# Fitting an antibody to a YCII-related domain

The target was a YCII-related domain-containing protein, of which this sequence may represent a single domain.

Target sequence: MAYFVVTFGRGPRWSPDCPRRARDGWDEHAAFMDGLVRRGVVLLGGPLGDDVDEGPALVLVAADDAQAAASAFRGDPWHGTVLVTERVTRWTLWLGEPPAPA

The site was a mostly helical surface with charged and hydrophobic side chains, joined by a nearby loop and the protein's C-terminal tail. The binder was an antibody Fv, numbered here sequentially along each chain.

Starting design: VH: QVQLQQPGTELVNPGASLKMSCKTSGYSFTYYWIHWVKQTPGQGLEWIGAIFPYDGATSYSQKFKGKATLTTDTSSSTAYMQLSSLTSEDSAVYYCARENSFNLAYWGQGTSVTVSS VL: QIVLTQSPSSLAVSVGEKVTLSCKSSQSLVFVGRNGDLLAWYQQKSGRSPKLLLHWASTRASGVPDRFTGSGSGTDFTLTISSVKAEDLAVYYCQQSRSLPLTFGGGTKLEIK

Here is the predicted structure of the unmutated complex.
């Protein structure tokens, strides 16, 4: 089991000038992502930068490999629509401790 | 309107198994965890376990491992709990509830199970 | 697992009085990413299923009257009913969602004189 930083960018259904939590399918997206947190697959996540409605998103994932980390989001209704996976990068933790599972 | 519907009563013999249903409507079934909770008179509420219908992932309270088995049928938007090897200690009201942002916002009406002595 | 201890176990009050119910957790319920506590309060009337009153310690669920307020953080939480009504006769449970297994407090039975 290893840790991965997964970054998400704007997908083909991303609409400008829409609060992130008002976008179509937000409730189902949030429920799916909260489910991954409950399972300990997602440890941390959220939008990057000062503009939480428009900025990219980053998620810390616990998975066996990069393919498993990327595949964890396939059930998310925002996957490939509102958001796209831009990068999956293994992160070797040398400082601090990862968050406890929910 | 989110609804969870459960059968009202079940009378069963000791040693038997019982599979009870939690039929849902009014939301997208696969994205939300379904939790099961036992209530006995005087003992309050005990969490049994939960299932994530998207891929069938489950989590069980240690007390209920081997006693309860959680499944779903996505085509009918129904969650199931099977209780095995029933005893009088299994007589209780059993609730299903849908998780919403880490809370149990929507509850079924409960199934009252009586295991005949 | 996280143990929730509610007090008092029961109480009786008159209509219009203020009620304060306590829930204490054996571990912190703070969920850092959302700057909140994963503690919920439920009302259960006799013969009925539990009804969510409050979640995230202090956020009222839809349709819950404003006489119900929640407060506290970390390990100590309070449900307050500012002016009790006859319809508030029920058992009140706290419940934590910070970690599995989910656990409930033992309940506080509220009776109306």
């Amino acid at each position: 089991m290893a840790y991965f930083v997964v970054t998400f960018g704007r997908g083909p259904r991303w609409s400008p000038d829409c609060p992130r939590r008002a976008r179509d399918g937000w409730d189902e997206h949030a429920a799916f992502m909260d489910g991954l947190v409950r399972r300990g697959v997602v440890l941390l996540g959220g939008p990057l930068g000062d503009d939480v409605d428009e900025g990219p998103a980053l998620v810390l994932v616990a998975a066996d490999d990069a393919q498993a980390a990327a595949s964890a989001f396939r059930g998310d209704p925002w996957h490939g629509t509102v958001l796209v996976t831009e990068r999956v990068t293994r992160w070797t933790l040398w400082l601090g401790e990862p968050p406890a599972p929910a | 309107q989110v609804q969870l519907q459960q059968p009202g009563t079940e009378l069963v013999n000791p040693g038997a198994s019982l599979k009870m249903s939690c039929k849902t409507s009014g939301y997208s079934f696969t994205y939300y965890w379904i939790h099961w909770v036992k209530q006995t008179p005087g003992q309050g509420l005990e969490w049994i376990g939960a299932i994530f219908p998207y891929d069938g992932a489950t989590s069980y309270s240690q007390k209920f491992k081997g006693k309860a088995t959680l499944t779903t049928d996505t085509s009918s938007s129904t969650a199931y709990m099977q209780l095995s090897s029933l005893t009088s200690e299994d007589s209780a009201v059993y609730y299903c509830a849908r998780e919403n942002s880490f809370n149990l916002a929507y509850w079924g009406q409960g199934t009252s199970v009586t295991v005949s002595s | 697992q996280i143990v929730l201890t509610q007090s008092p176990s029961s109480l009786a009050v008159s209509v219009g009085e203020k009620v304060t119910l306590s829930c204490k957790s054996s571990q912190s319920l703070v969920f850092v990413g959302r700057n909140g506590d994963l503690l919920a309060w439920y009302q259960q009337k006799s013969g009925r299923s539990p009804k969510l009153l409050l979640h995230w310690a202090s956020t009222r669920a839809s349709g819950v009257p404003d006489r119900f307020t929640g407060s506290g953080s970390g390990t100590d939480f309070t449900l307050t009913i500012s002016s009790v009504k006859a319809e508030d006769l029920a058992v009140y449970y706290c419940q934590q969602s910070r970690s599995l297994p989910l656990t409930f407090g033992g309940g506080t039975k509220l009776e109306i004189k």

All structures were computed, and every effect on binding was judged from those models, not measured. Each variant was made from the best design so far, called the parent, and compared with it.

## The salt bridges and their neighbors

The first variant combined heavy-chain E99->L with light-chain R34->E/R98->K. E99 had rested against the target's R38 and formed a salt bridge with it, R34 had paired with the target's D34, and R98 had grazed the tail at A100 to A102. Modeling suggested that the binder lost much of its affinity, and no reliable binding pose emerged. Removing one charge pair and making another repulsive was a plausible cause, though the changes were not separated.

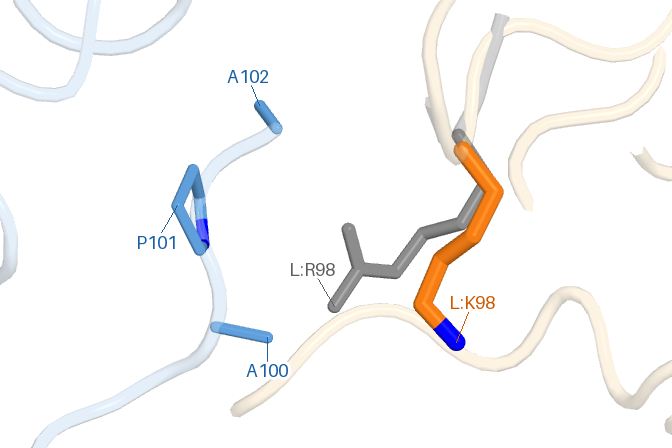
Light-chain R98->K, laid onto the parent's pose near target A100, P101 and A102, with the old side chain in gray, the new one in orange and the target in blue. Only one of the repeated predictions is pictured each time, with dashes for its possible hydrogen bonds; the text counts only contacts that most of the models share.

Heavy-chain Y32->R replaced a ring that lay against the target's A31. Against the parent, the variant was predicted to be far worse, and its position on the target became uncertain. An alanine's methyl group offers a charged side chain nothing to pair with, so a flat, uncharged ring probably suited it better.

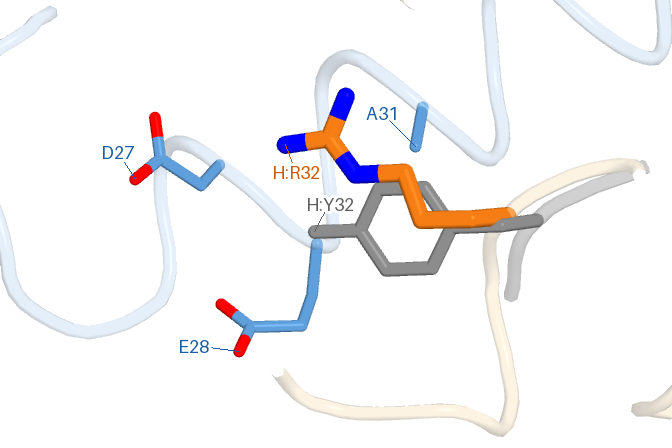
Heavy-chain Y32->R beside target D27, E28 and A31.

Heavy-chain Y31->K/F52->T changed a tyrosine touching the target's E28 and P77 and a phenylalanine touching its F32. The predicted effect on binding was a large decrease, with no dependable model of the complex. Threonine may have been too short to replace the contact between aromatic rings, but the lysine could also have been responsible.

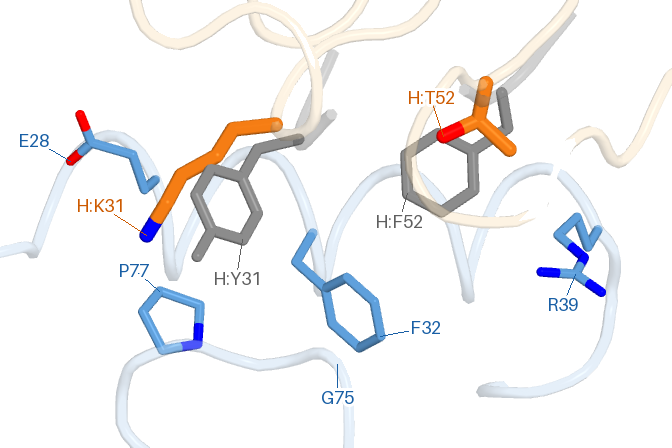
Heavy-chain Y31->K/F52->T, laid onto the parent's pose, with target E28, F32, R39, G75 and P77.

Heavy-chain Y31->W came with light-chain R34->F, altering the residue against the target's E28 and P77 and the partner of its D34. The models suggested a steep loss of affinity and did not settle on a pose. Phenylalanine cannot form a salt bridge, and tryptophan may have been too bulky, so either could have contributed.

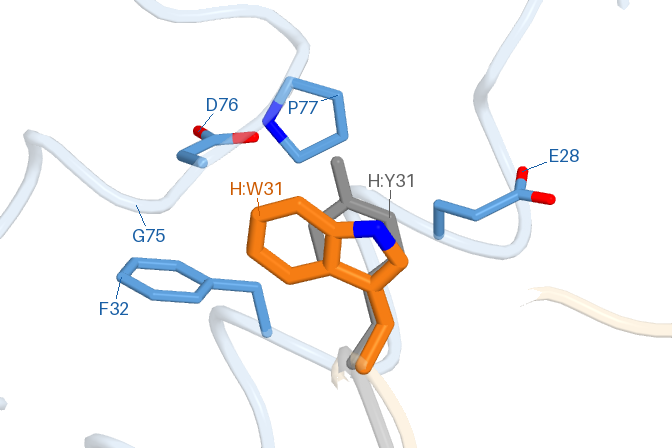
Heavy-chain Y31->W among target E28, F32, G75, D76 and P77.

Light-chain L102->W enlarged a residue that had only brushed the target's R38. This variant was predicted to bind far worse than the parent and could not be placed reliably. So faint a contact did not explain the result, although a large indole might have crowded R38 or neighboring antibody loops. The starting design remained the parent.

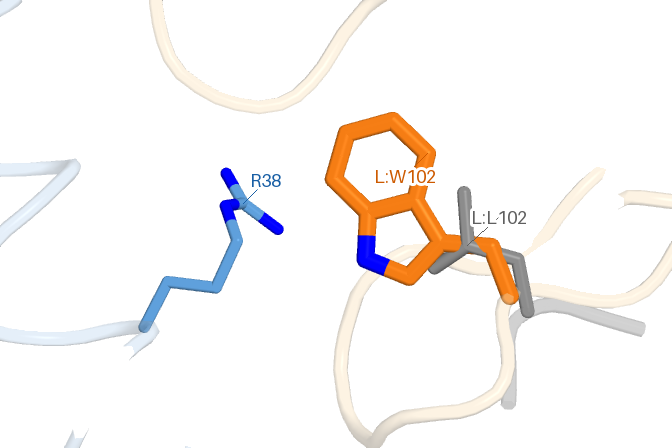
Light-chain L102->W next to target R38.

## The heavy chain along the helix

Heavy-chain W33->F changed the ring lying across the target's G35, R38 and R39. The predicted effect was an increase in binding, and this variant became the parent. Phenylalanine touched the same residues, so the contacts alone did not explain the gain. Glycine leaves an exposed patch of helix backbone, and the smaller ring may have fitted more comfortably there between the arginines.

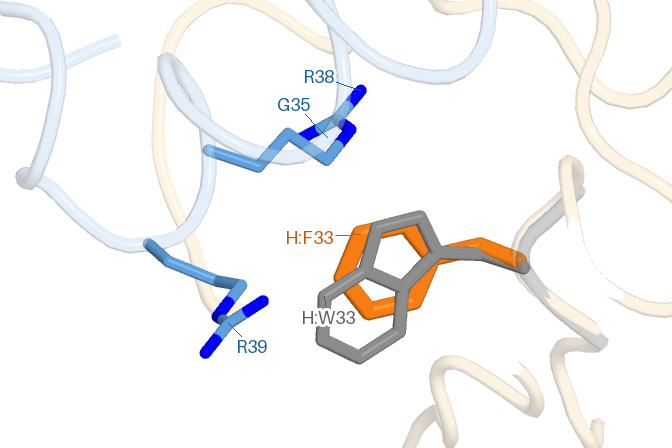
Heavy-chain W33->F against target G35, R38 and R39.

Heavy-chain Y31->P/A57->V came next. In this parent, Y31 touched the target's E28, F32 and P77, while A57 met its R39. Modeling suggested that the binder gained affinity, and both changes were carried forward. Proline kept the contacts with E28 and F32 but not P77, and valine stayed against R39. Proline may have steadied the loop, or valine may have better covered the arginine's hydrocarbon stem, but neither was tested alone.

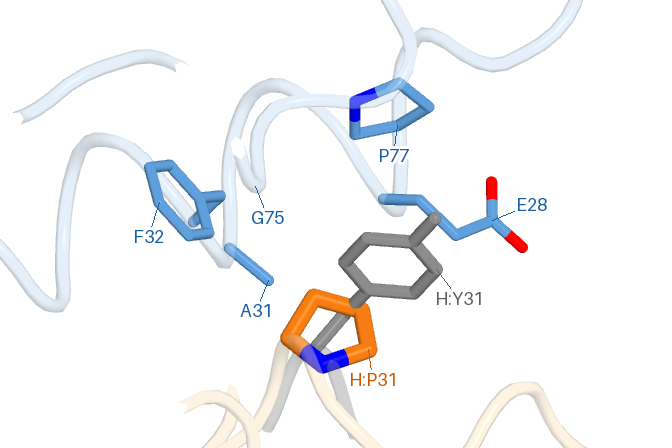
Heavy-chain Y31->P with target E28, A31, F32, G75 and P77.

## The light-chain loops

Light-chain T59->N/S97->G/S99->R changed three small polar residues. T59 had no consistent contact with the target, S97 skimmed its R38, and S99 skimmed its A102. The variant was predicted to bind better than the parent and replaced it. G97 now made a hydrogen bond to R38 through its backbone, R99 lightly touched A100 to A102, and N59 still made no lasting contact. The hydrogen bond was the most obvious candidate for the gain.

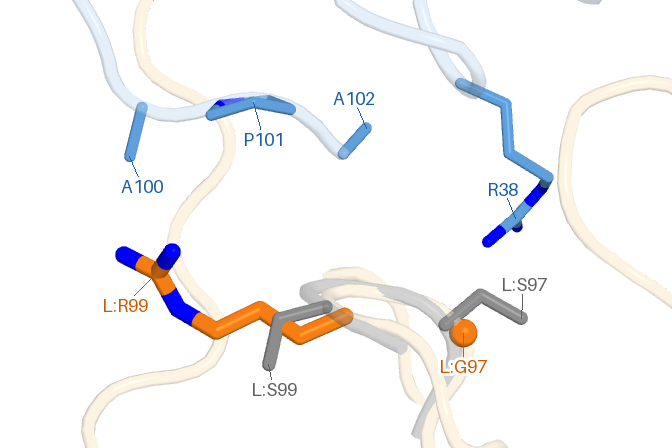
Light-chain S97->G/S99->R with target R38, A100, P101 and A102.

Light-chain G97->S reversed just one of those changes, at the residue bonded to the target's R38. The predicted effect was a decrease in binding, so glycine stayed. Serine once again only grazed R38, without the hydrogen bond. This isolated a contribution from glycine, whose flexibility and lack of a side chain probably let the backbone approach the arginine.

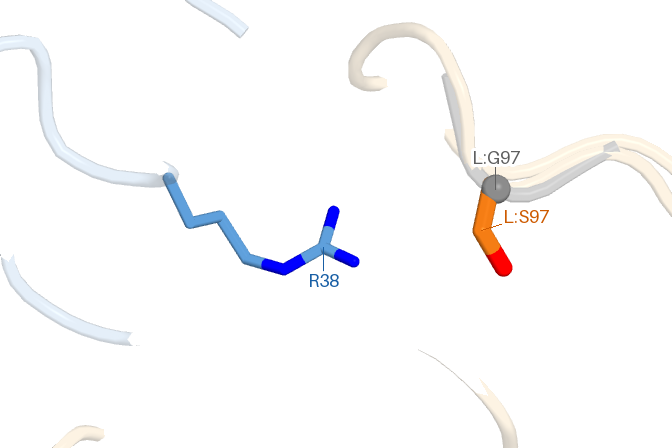
Light-chain G97->S beside target R38.

Light-chain D37->N/N59->T involved two residues with no regular contact with the target. Modeling suggested that the binder retained about the same affinity, and the parent was kept. Neither replacement engaged the target consistently either. Because this restored the original threonine, it also suggested that N59 had added little earlier.

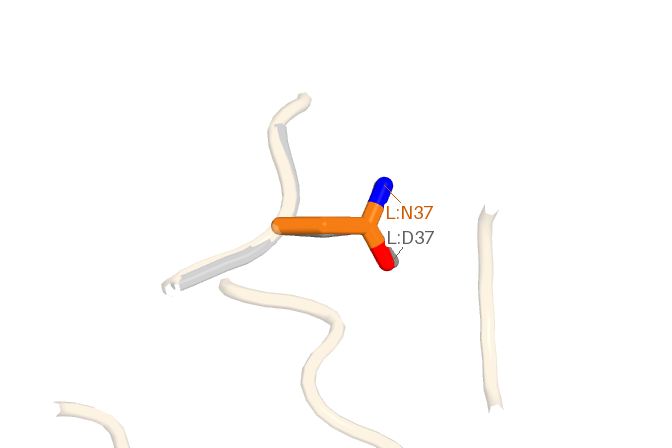
Light-chain D37->N, with no target residue close enough to be drawn.

## The helix face from E28 to R39

Heavy-chain Y32->D/F102->M was paired with light-chain R34->F. Y32 had covered the target's A31, F102 had touched its D34, V37, R38 and A102, and R34 had bridged to its D34. Compared with the parent, predicted binding was far worse, and no trustworthy pose was found. Losing two rings and a salt bridge together left the cause open, although a charge at heavy-chain position 32 had also fared badly as arginine.

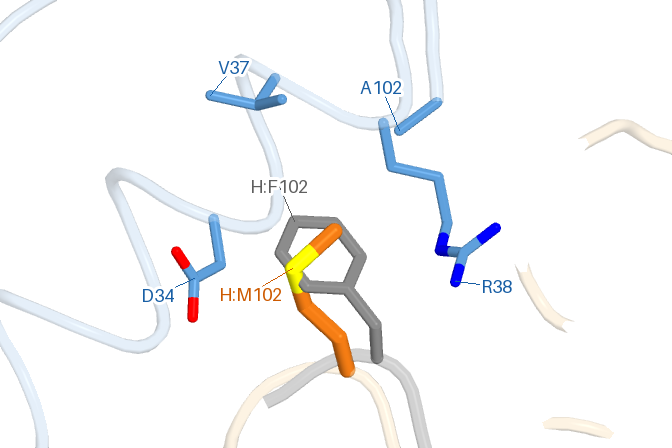
Heavy-chain F102->M, laid onto the parent's pose, with target D34, V37, R38 and A102.

Heavy-chain F33->S with light-chain R34->Y changed the ring over the target's G35, R38 and R39, along with the partner of its D34. The predicted effect was a large drop in binding. Serine made no sustained contact, and tyrosine gave D34 a hydrogen bond in place of the salt bridge. Elsewhere, heavy-chain E99 stopped resting against R38, while light-chain F31 picked up A102. Uncovering the helix and weakening the charge pair could both have mattered.

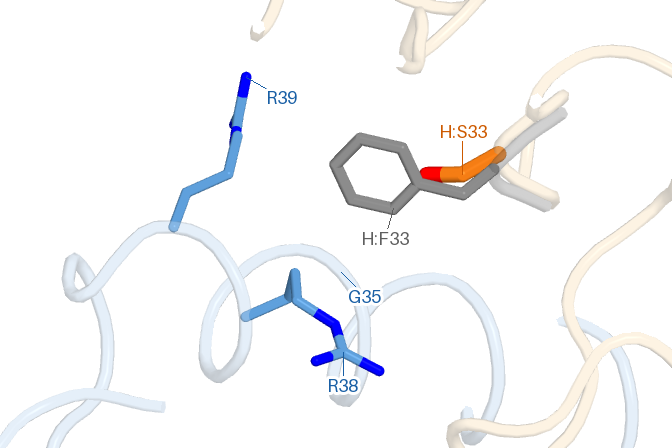
Heavy-chain F33->S with target G35, R38 and R39.

Heavy-chain P31->L replaced the proline sitting against the target's E28 and F32. Modeling suggested a sharp loss of affinity. Yet leucine kept those contacts and also reached P77, much as the original tyrosine had, so touching more of the target was no guarantee of a better design. Proline's compact shape or its restraint on the backbone may have been what counted.

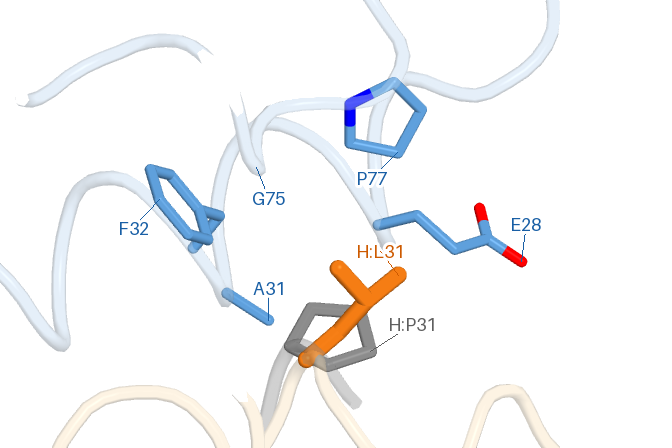
Heavy-chain P31->L among target E28, A31, F32, G75 and P77.

Heavy-chain D55->T/F102->M came with light-chain F31->M. D55 had formed a salt bridge with the target's R39, F102 had spanned its D34, V37, R38 and A102, and F31 had leaned on its V37. The variant was predicted to be far worse than the parent, with no well-defined binding mode. Threonine lacks the charge to pair with R39, and flexible methionines may have been poor substitutes for flat rings, but the effects could not be told apart.

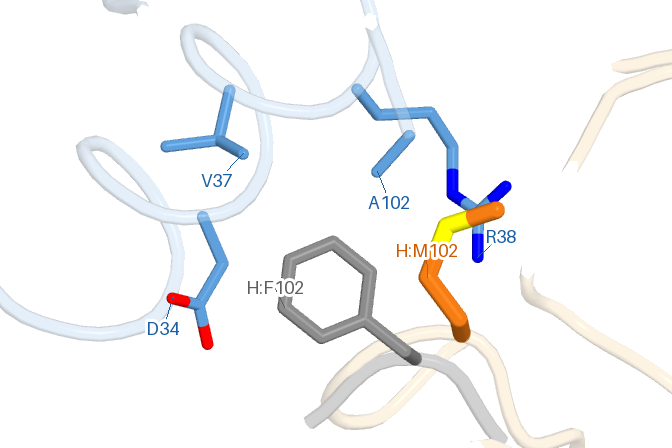
Heavy-chain F102->M, laid onto the parent's pose, beside target D34, V37, R38 and A102.

## The flanks at G75 and V37

Heavy-chain Y54->R was combined with light-chain L100->I/L102->K. Y54 had touched the target's F32 and G75 and hydrogen-bonded to the G75 backbone, while L100 lay against its R38 and L102 just reached it. The predicted effect on binding was a large decrease, and the models gave no reliable placement. New positive charges near the target's R74 and R38 may have been repelled, though the lost ring or the reshaped side chain at position 100 could also have hurt.

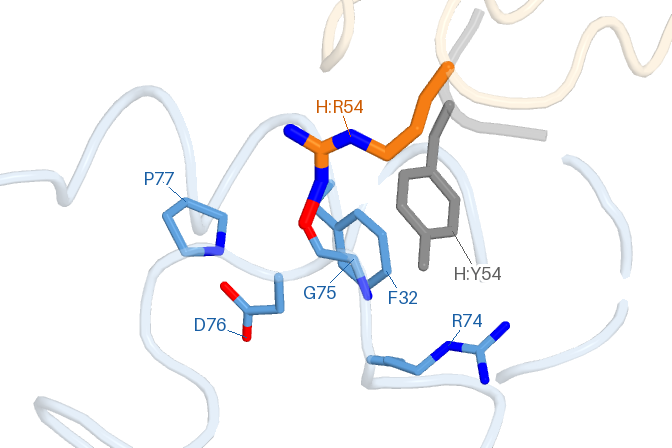
Heavy-chain Y54->R with target F32, R74, G75, D76 and P77.

Light-chain F31->V shortened the side chain resting on the target's V37. Modeling suggested that the binder lost affinity. Valine no longer held contact with the target, and the salt bridge from light-chain R34 to the target's D34 disappeared too. The ring probably both supplied hydrophobic contact and helped position its loop for that charge pair.

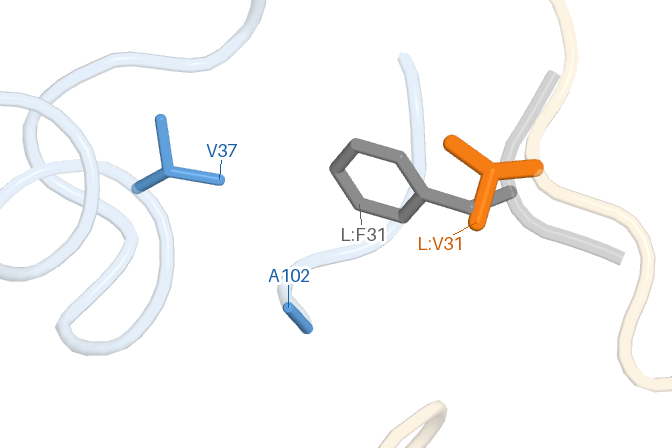
Light-chain F31->V near target V37 and A102.

Heavy-chain Y54->F removed the hydroxyl from the residue that touched the target's F32 and hydrogen-bonded to its G75 backbone. Predicted binding was about equal to the parent's, so tyrosine was kept. Phenylalanine lost the hydrogen bond but still lay against F32 and G75, and it also touched R74. The ring appeared to matter more than the hydroxyl.

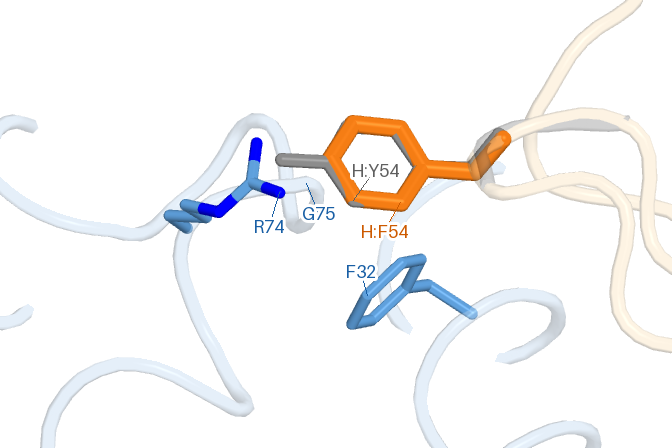
Heavy-chain Y54->F with target F32, R74 and G75.

## What this target wants

The best design carried heavy-chain Y31->P/W33->F/A57->V and light-chain T59->N/S97->G/S99->R. It was predicted to bind far better than the starting design, with a confidently modeled interface.

Final design: VH: QVQLQQPGTELVNPGASLKMSCKTSGYSFTPYFIHWVKQTPGQGLEWIGAIFPYDGVTSYSQKFKGKATLTTDTSSSTAYMQLSSLTSEDSAVYYCARENSFNLAYWGQGTSVTVSS VL: QIVLTQSPSSLAVSVGEKVTLSCKSSQSLVFVGRNGDLLAWYQQKSGRSPKLLLHWASNRASGVPDRFTGSGSGTDFTLTISSVKAEDLAVYYCQQGRRLPLTFGGGTKLEIK

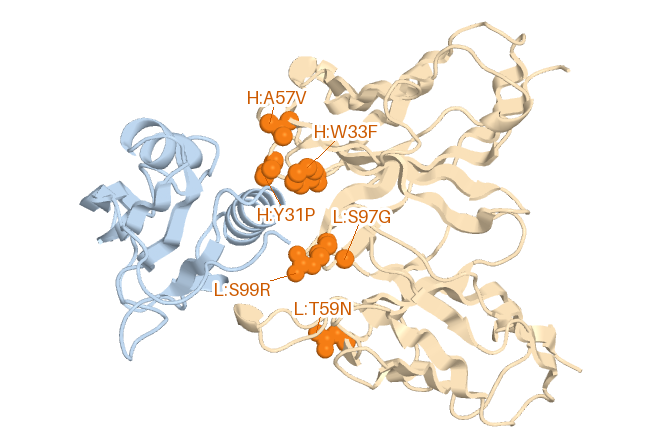
The whole final complex, with the target in pale blue, the binder in pale orange and side chains that differ from the start as orange spheres.

The predictions favored aromatic cover for the target's helix: heavy-chain Y32 on A31, heavy-chain F33 over G35 and the arginines, and light-chain F31 on V37. Heavy-chain position 54 accepted either tyrosine or phenylalanine against F32 and G75. Heavy-chain F52 and F102 completed this surface, although they were only changed in combination with other residues.

The favored designs also matched the target's charges, with heavy-chain E99 on R38, heavy-chain D55 on R39 and light-chain R34 on D34. Every variant that replaced one of these was predicted to be far worse, though each carried other changes. Light-chain L100 and heavy-chain V57 added hydrophobic contact with the arginines. Two loop positions favored compact residues: proline at heavy-chain 31, and glycine at light-chain 97, where the backbone bonded to R38.

The models argued against a charge at heavy-chain 32, leucine at heavy-chain 31, tryptophan at light-chain 102 and a short side chain at light-chain 31. Overall, they favored well-sized rings on the helix, an opposite charge for each of D34, R38 and R39, and loops shaped to bring those groups close.